# Fitting a nanobody to the helical surface of 2L4HC2_24

A helical surface poses an awkward chemical problem: its aliphatic side chains sit beside charged and polar ones, so a binder has to cover greasy patches without stranding polar groups away from water. The target here is 2L4HC2_24, a synthetic designed peptide, and the binder is a 113-residue nanobody. All structures and outcomes below are computed, and no affinity measurement backs them.

Target sequence: GSHMGTDTDELLRLAKEQAELLKEIKKLVEEIARLVKEIQEDPSDELLKTLAELVRKLKELVEDMERSMKEQLYIIKKQKS

Starting nanobody: QVQLQESGGGLVQAGGSLRLSCAASGNIDPFSIMGWYRQAPGKEREFVAAILGTDIKFYADSVKGRFTISRDNAKNTVYLQMNSLKPEDTAVYYCASLFDDYWGQGTQVTVSS

Numbering runs sequentially along each chain and follows no antibody scheme. Each step mutates the parent, meaning the best design so far, and is compared with it. Mutations are always in the nanobody, and target residues are identified as such.

## Step 1: Ile33Trp

Ile33, in CDR1, rests against target Leu51 and Ala52. Replacing it with tryptophan is predicted to be very harmful. The variant has no reliable binding pose, probably because the space beside the helix fits a compact aliphatic group but not an indole. The starting design remains the parent.

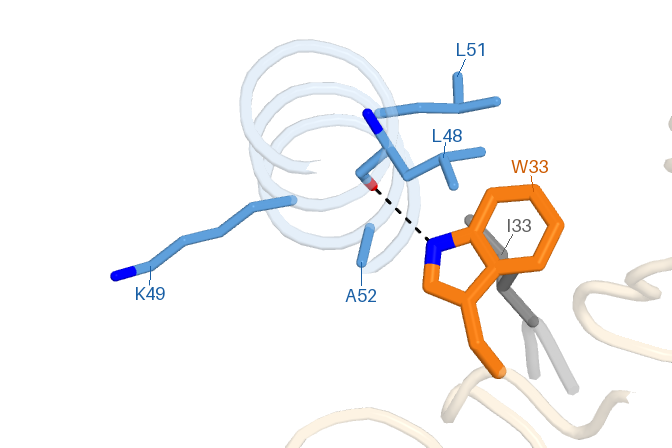
Ile33Trp near target Leu48, Lys49, Leu51 and Ala52, with the old side chain gray, the new one orange and target residues blue. In every panel, a dashed line is a polar contact in that particular model; the text follows the consensus of the predictions, so the two can differ.

## Step 2: Tyr59Phe

Tyr59 of CDR2 only grazes target Pro43. Removing its hydroxyl is predicted to be harmless, though it offers no gain and is not kept. Phenylalanine makes the same glancing contact, so the hydroxyl seems to do little for this interface.

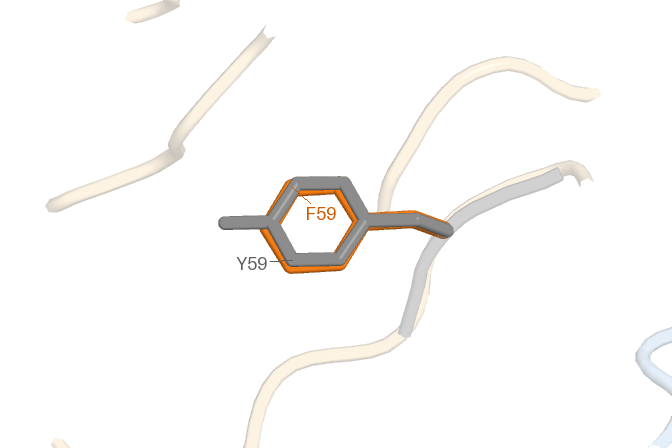
Tyr59Phe, with no target residue close enough to draw.

## Step 3: Leu52Ile

Leu52, also in CDR2, lies on target Leu51 and Val55. Its isomer isoleucine is inferior by the score, and the complex can no longer be modelled with confidence. Since size and hydrophobicity hardly change, shape is the likely issue: isoleucine branches at the beta carbon, while leucine branches farther out.

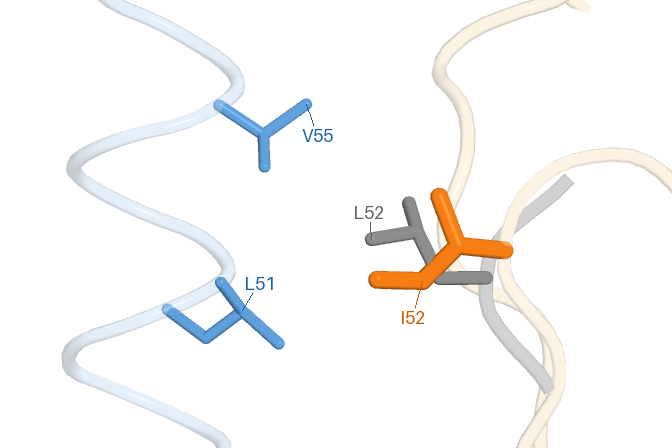
Leu52Ile beside target Leu51 and Val55.

## Step 4: Asp29Thr

In CDR1, Asp29 leans against target Lys59 and forms a salt bridge with it. The threonine variant comes out level with the parent, which stays in place.

Thr29 just brushes that lysine, while nanobody Lys57 gains a backbone hydrogen bond to target Gln40. The salt bridge may be worth little because water competes for both charges, or the new bond may offset its loss.

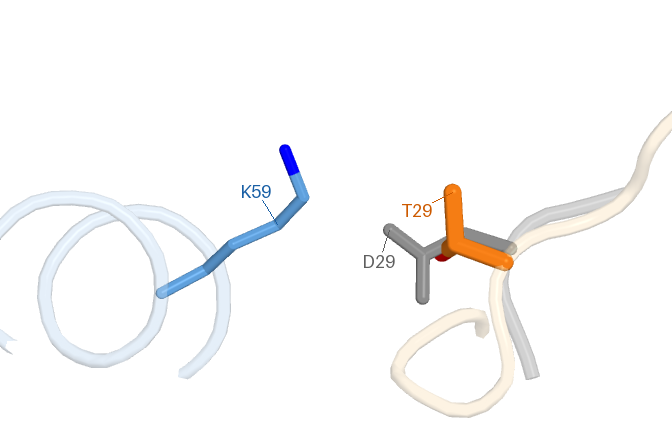
Asp29Thr next to target Lys59.

## Step 5: Phe99Gln

The ring of Phe99, in CDR3, covers target Ala52, Val55 and Arg56. Glutamine here is predicted to be harmless but no improvement, and it is not carried forward.

Gln99 still sits against target Ala52 and makes a backbone hydrogen bond to target Arg56. The bond from nanobody Lys57 to target Gln40 also appears. Polar contacts can apparently stand in for the ring's packing.

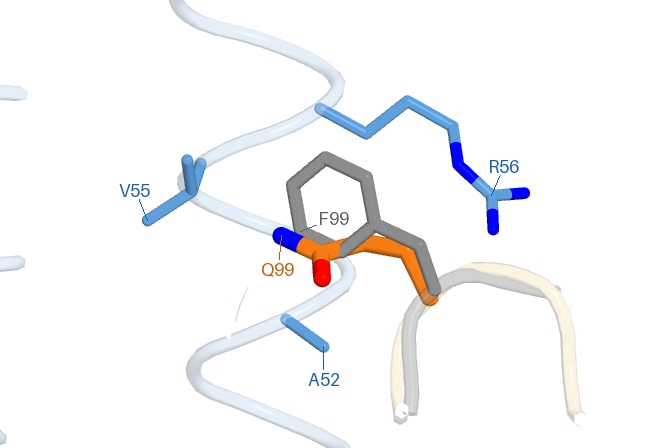
Phe99Gln with target Ala52, Val55 and Arg56.

## Step 6: Phe99Asn

This mutation puts a shorter amide in place of the same ring over target Ala52, Val55 and Arg56. By the score it ties with the parent, so the starting design stands. Asn99 contacts target Ala52 and hydrogen-bonds to its backbone. With two amides tolerated, this position does not seem to need an aromatic group.

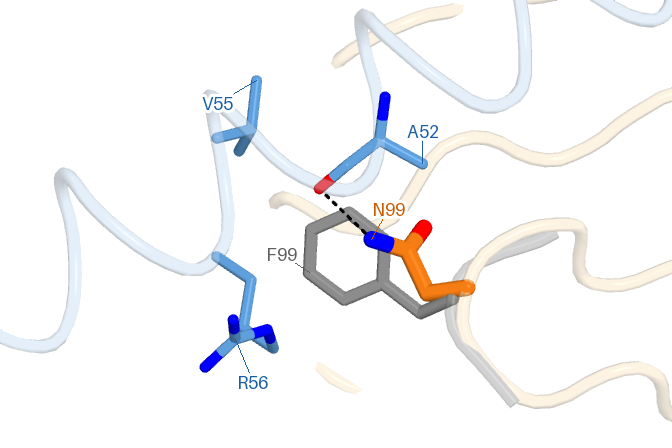
Phe99Asn with target Ala52, Val55 and Arg56.

## Step 7: Pro30Ile

Pro30 sits in CDR1 and has no lasting contact with the target. Changing it to isoleucine is predicted to be helpful, and this variant becomes the parent.

Ile30 makes no lasting contact either, but its neighbor Phe31 now reaches target Leu58, and nanobody Lys57 forms its backbone hydrogen bond to target Gln40. That bond also appeared in steps 4 and 5 without a net gain, so the loop is the more plausible explanation. Proline restricts the backbone, and removing it may let Phe31 settle onto the helix.

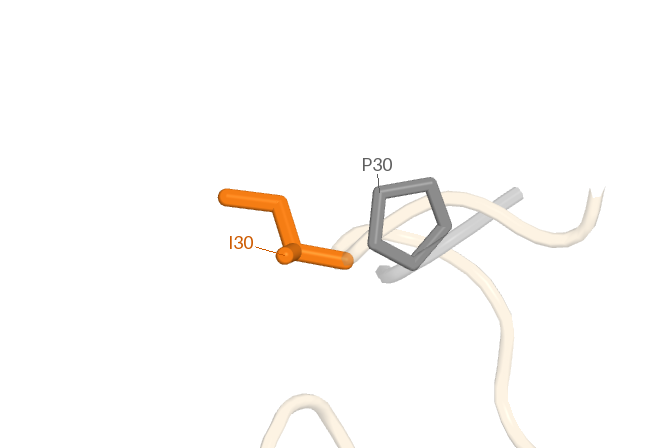
Pro30Ile, with no target residue near enough to be shown.

## Step 8: Phe31Leu

In the new parent, Phe31 spans target Val55, Leu58 and Lys59. The leucine variant is inferior by the score and is dropped.

Leu31 holds no consistent contact with the target, and the bond from nanobody Lys57 to target Gln40 disappears. Hydrophobicity alone seems insufficient here, as the smaller side chain probably lacks the ring's reach and broad face.

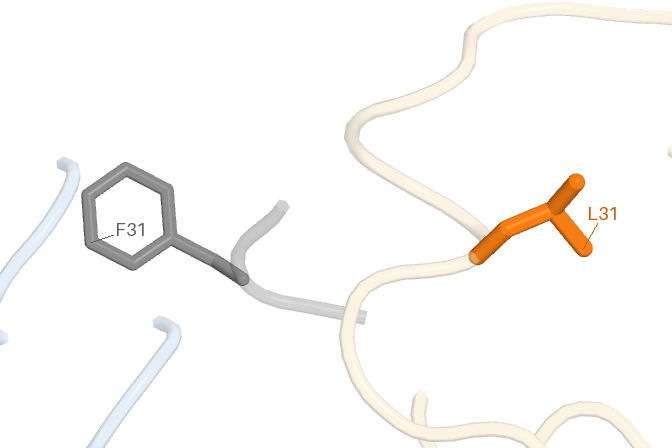
Phe31Leu, with the old binder laid onto the new pose and no target residue within drawing distance.

## Step 9: Phe58Tyr

Phe58 of CDR2 nestles among target Val36, Ile39, Gln40, Leu48 and Leu51. Adding a hydroxyl to it is predicted to be severely harmful, and no dependable pose emerges. The tip of the ring likely points into a snug, mostly nonpolar space, where a hydroxyl would be crowded and lose its water without finding a partner.

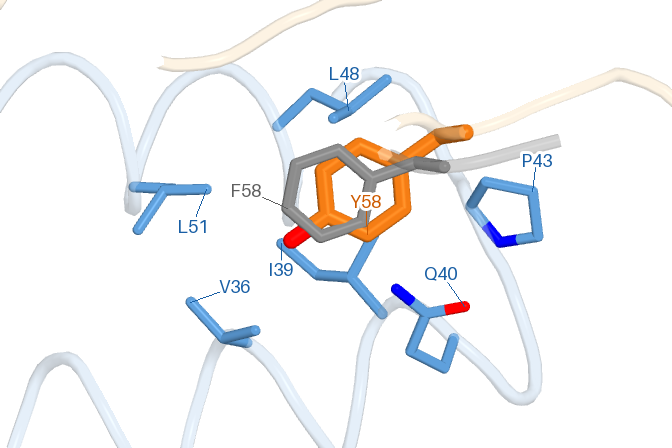
Phe58Tyr among target Val36, Ile39, Gln40, Pro43, Leu48 and Leu51.

## Step 10: Phe58Leu

Leucine keeps position 58 nonpolar but removes the ring that touches target Val36, Ile39, Gln40, Leu48 and Leu51. The result is far inferior by the score.

The new side chain retains only target Ile39 and Gln40, and framework Tyr37 of the nanobody loses its hydrogen bond to target Asp45. Leucine appears to underfill the site, which may unsettle the neighboring framework contact.

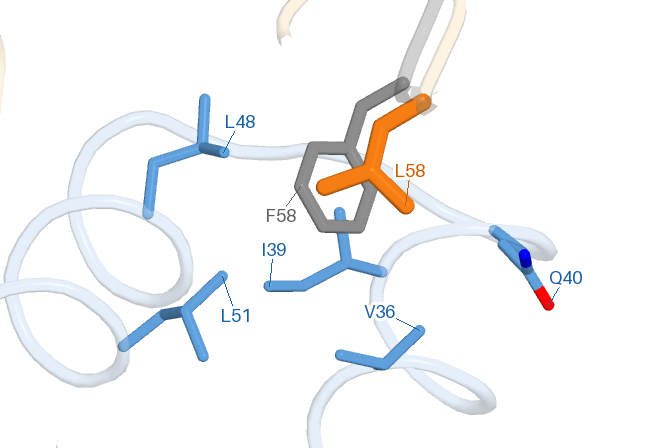
Phe58Leu with target Val36, Ile39, Gln40, Leu48 and Leu51.

## Step 11: Phe58Glu

Here a carboxylate replaces Phe58 in its largely aliphatic surroundings, which include target Val36, Ile39 and Leu48. The predicted harm is large, and the variant cannot be placed confidently on the target. Burying a charge costs hydration energy, and the nearby acidic residues of the target, Glu41 and Asp42, are unlikely to repay it.

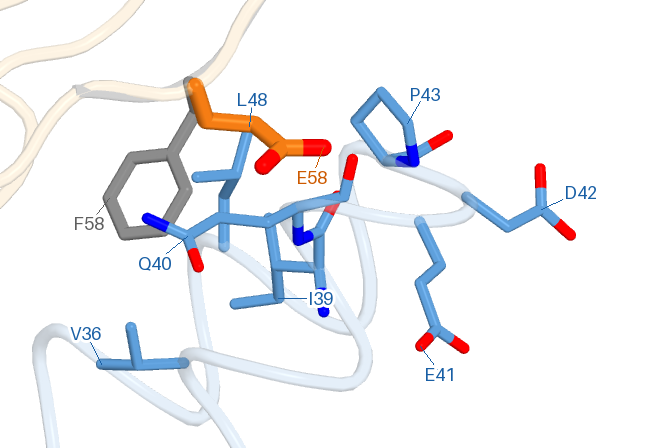
Phe58Glu laid onto the earlier design's pose, near target Val36, Ile39, Gln40, Glu41, Asp42, Pro43 and Leu48.

## Step 12: Phe99Asn

The mutation from step 6 is now made in the parent carrying Ile30, where Phe99 lies against target Ala52 and Arg56. This time the variant is superior by the score, and it becomes the parent, with both Ile30 and Asn99.

Asn99 makes only a faint contact with target Ala52, so the contacts do not explain the gain. Perhaps the ring is less useful once CDR1 has shifted. In any case, a neutral result in one background need not hold in another.

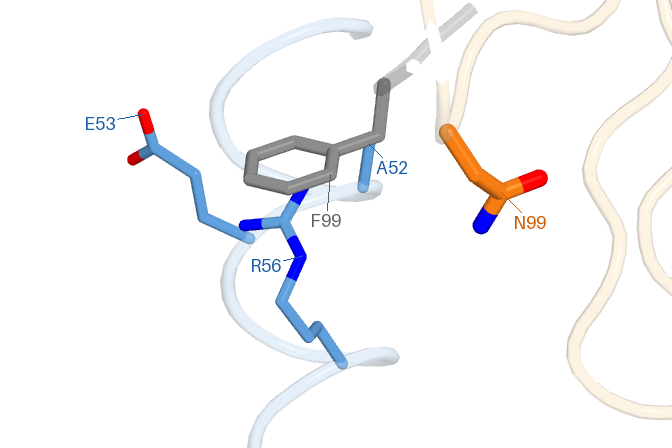
Phe99Asn near target Ala52, Glu53 and Arg56.

## Step 13: Tyr59Pro

Tyr59 still only skims target Pro43. Proline in its place is predicted to be harmful and is not kept.

The light contact survives, and the nanobody even adds packing between its Tyr37 and target Asp45, and between its Ala50 and target Leu48. However, nanobody Lys57 and Lys64 both lose their hydrogen bonds with target Gln40. Since phenylalanine was tolerated here, the likely fault lies in the backbone: proline lacks an amide hydrogen and may distort the strand that carries Lys57 and Phe58.

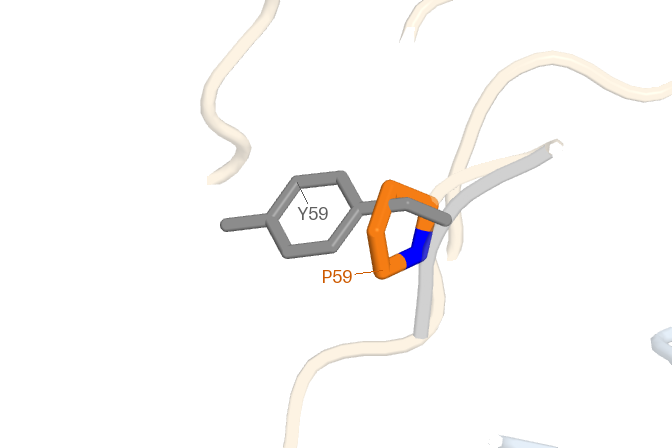
Tyr59Pro, with no target residue close enough to appear.

## Step 14: Leu52Ala

Alanine trims Leu52, which covers target Leu51 and Val55, down to a methyl group. The variant is much inferior by the score.

It keeps just a trace of contact with target Leu51, and the hydrogen bond from nanobody Lys57 to target Gln40 is lost. The methyl is probably too short to bridge to the helix, leaving a gap in the hydrophobic packing.

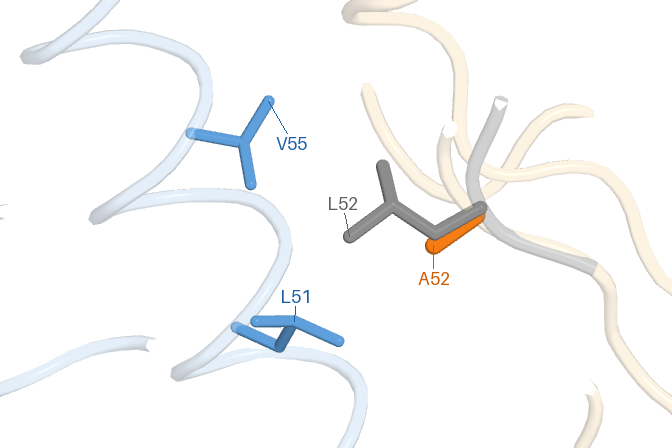
Leu52Ala opposite target Leu51 and Val55.

## Step 15: Leu52Glu

Glutamate is close to Leu52 in size but presents a negative charge to the same target pair, Leu51 and Val55. This is predicted to be highly harmful, with no trustworthy bound arrangement. Neither target side chain can hydrogen-bond to a carboxylate, so its lost hydration would presumably go uncompensated.

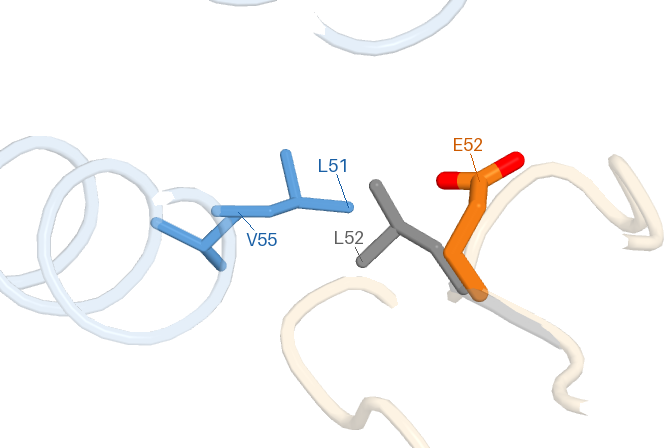
Leu52Glu facing target Leu51 and Val55.

## Step 16: Phe58Asp

Aspartate puts a short, charged group where Phe58 meets target Val36, Ile39, Gln40, Leu48 and Leu51. By the score, the variant is vastly inferior to the parent.

The nanobody is modelled in a different pose, with Asp58 forming a salt bridge to target Lys77. That new ion pair is best read as a sign that the original fit has been lost, since aspartate can neither fill the nonpolar site nor stay hydrated in it.

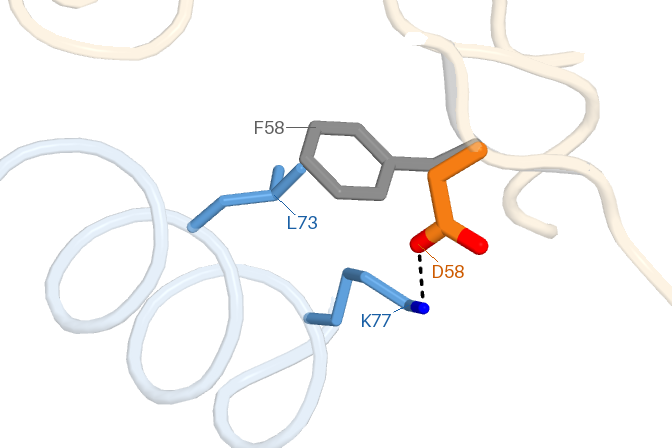
Phe58Asp near target Leu73 and Lys77, with the old binder laid onto the new pose.

## Step 17: Leu52Lys

Lysine offers a long hydrocarbon stem and a positive tip in place of the Leu52 that rests on target Leu51 and Val55. Great harm is predicted, and the pose becomes uncertain. Both signs of charge now fare badly here, which, with the isoleucine and alanine results, suggests a need for a nonpolar group of leucine's size and shape.

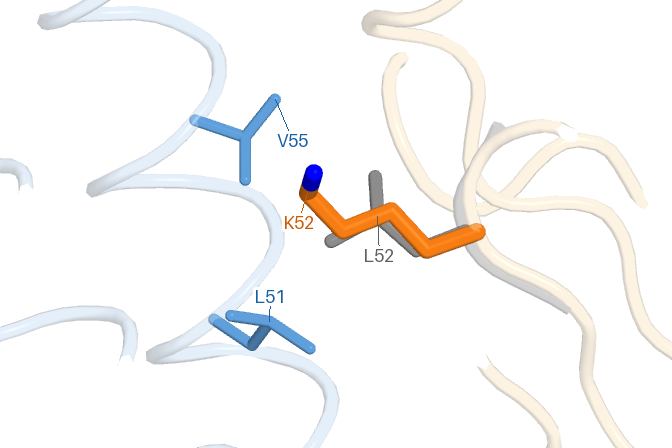
Leu52Lys alongside target Leu51 and Val55.

## Step 18: Ile56Asn

Ile56 of CDR2 sits against target Val36. Swapping it for asparagine is predicted to be strongly harmful, so the parent is unchanged.

Asn56 only brushes target Val36 and Gln40. Nanobody Ile33 picks up target Val55, but Leu52 loses that contact. The nanobody also gives up the salt bridge from Asp29 to target Lys59 and the hydrogen bond from Tyr37 to target Asp45. Such widespread changes suggest that Ile56's modest hydrophobic contact helps seat the whole binder.

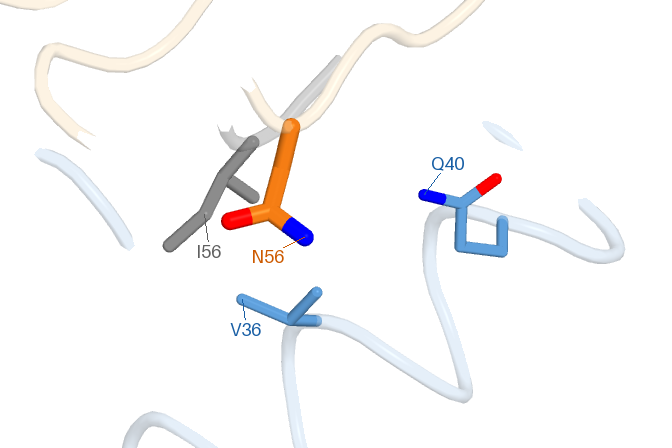
Ile56Asn near target Val36 and Gln40.

## The best design

The best design carries Pro30Ile and Phe99Asn. It is far superior to the starting nanobody by the score, although its predicted interface is only moderately confident.

Final nanobody: QVQLQESGGGLVQAGGSLRLSCAASGNIDIFSIMGWYRQAPGKEREFVAAILGTDIKFYADSVKGRFTISRDNAKNTVYLQMNSLKPEDTAVYYCASLNDDYWGQGTQVTVSS

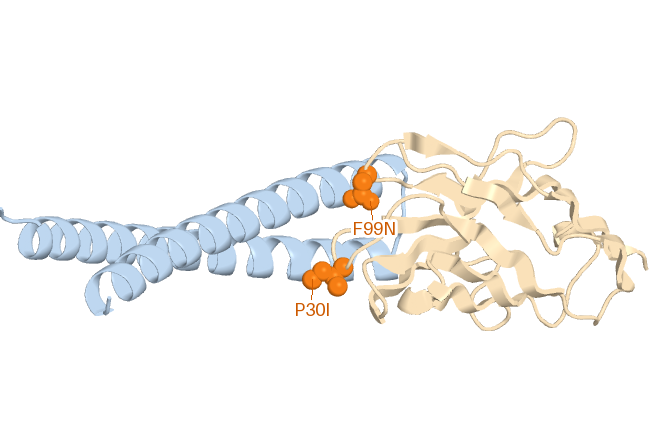
The whole final complex, with the target pale blue, the binder pale orange and the side chains that differ from the start as orange spheres.

## What this target wants from a binder

The predictions favor closely fitted nonpolar side chains, especially in CDR2. Position 58 prefers phenylalanine against target Val36, Ile39, Gln40, Leu48 and Leu51. Position 52 prefers leucine over target Leu51 and Val55, and position 56 does better with isoleucine than asparagine at target Val36. In CDR1, the models favor compact Ile33 at target Leu51 and Ala52, and the ring of Phe31, which finally spans target Val55, Leu58, Lys59 and Val62.

Nanobody Phe47 and Leu98 add modelled packing on target Leu48, while Tyr37 hydrogen-bonds to target Asp45, and Lys57 and Lys64 to target Gln40. None of these nanobody residues was mutated, so their individual worth is untested. The salt bridge from Asp29 looked dispensable in the starting design.

The predicted gains come from positions with little or no final target contact: isoleucine in place of proline at 30 and, in that background, a small amide at 99. The changes to avoid, according to the predictions, are charge or shrinkage at 52 and 58, beta branching at 52, a hydroxyl on the ring at 58, tryptophan at 33, leucine at 31, asparagine at 56 and proline at 59.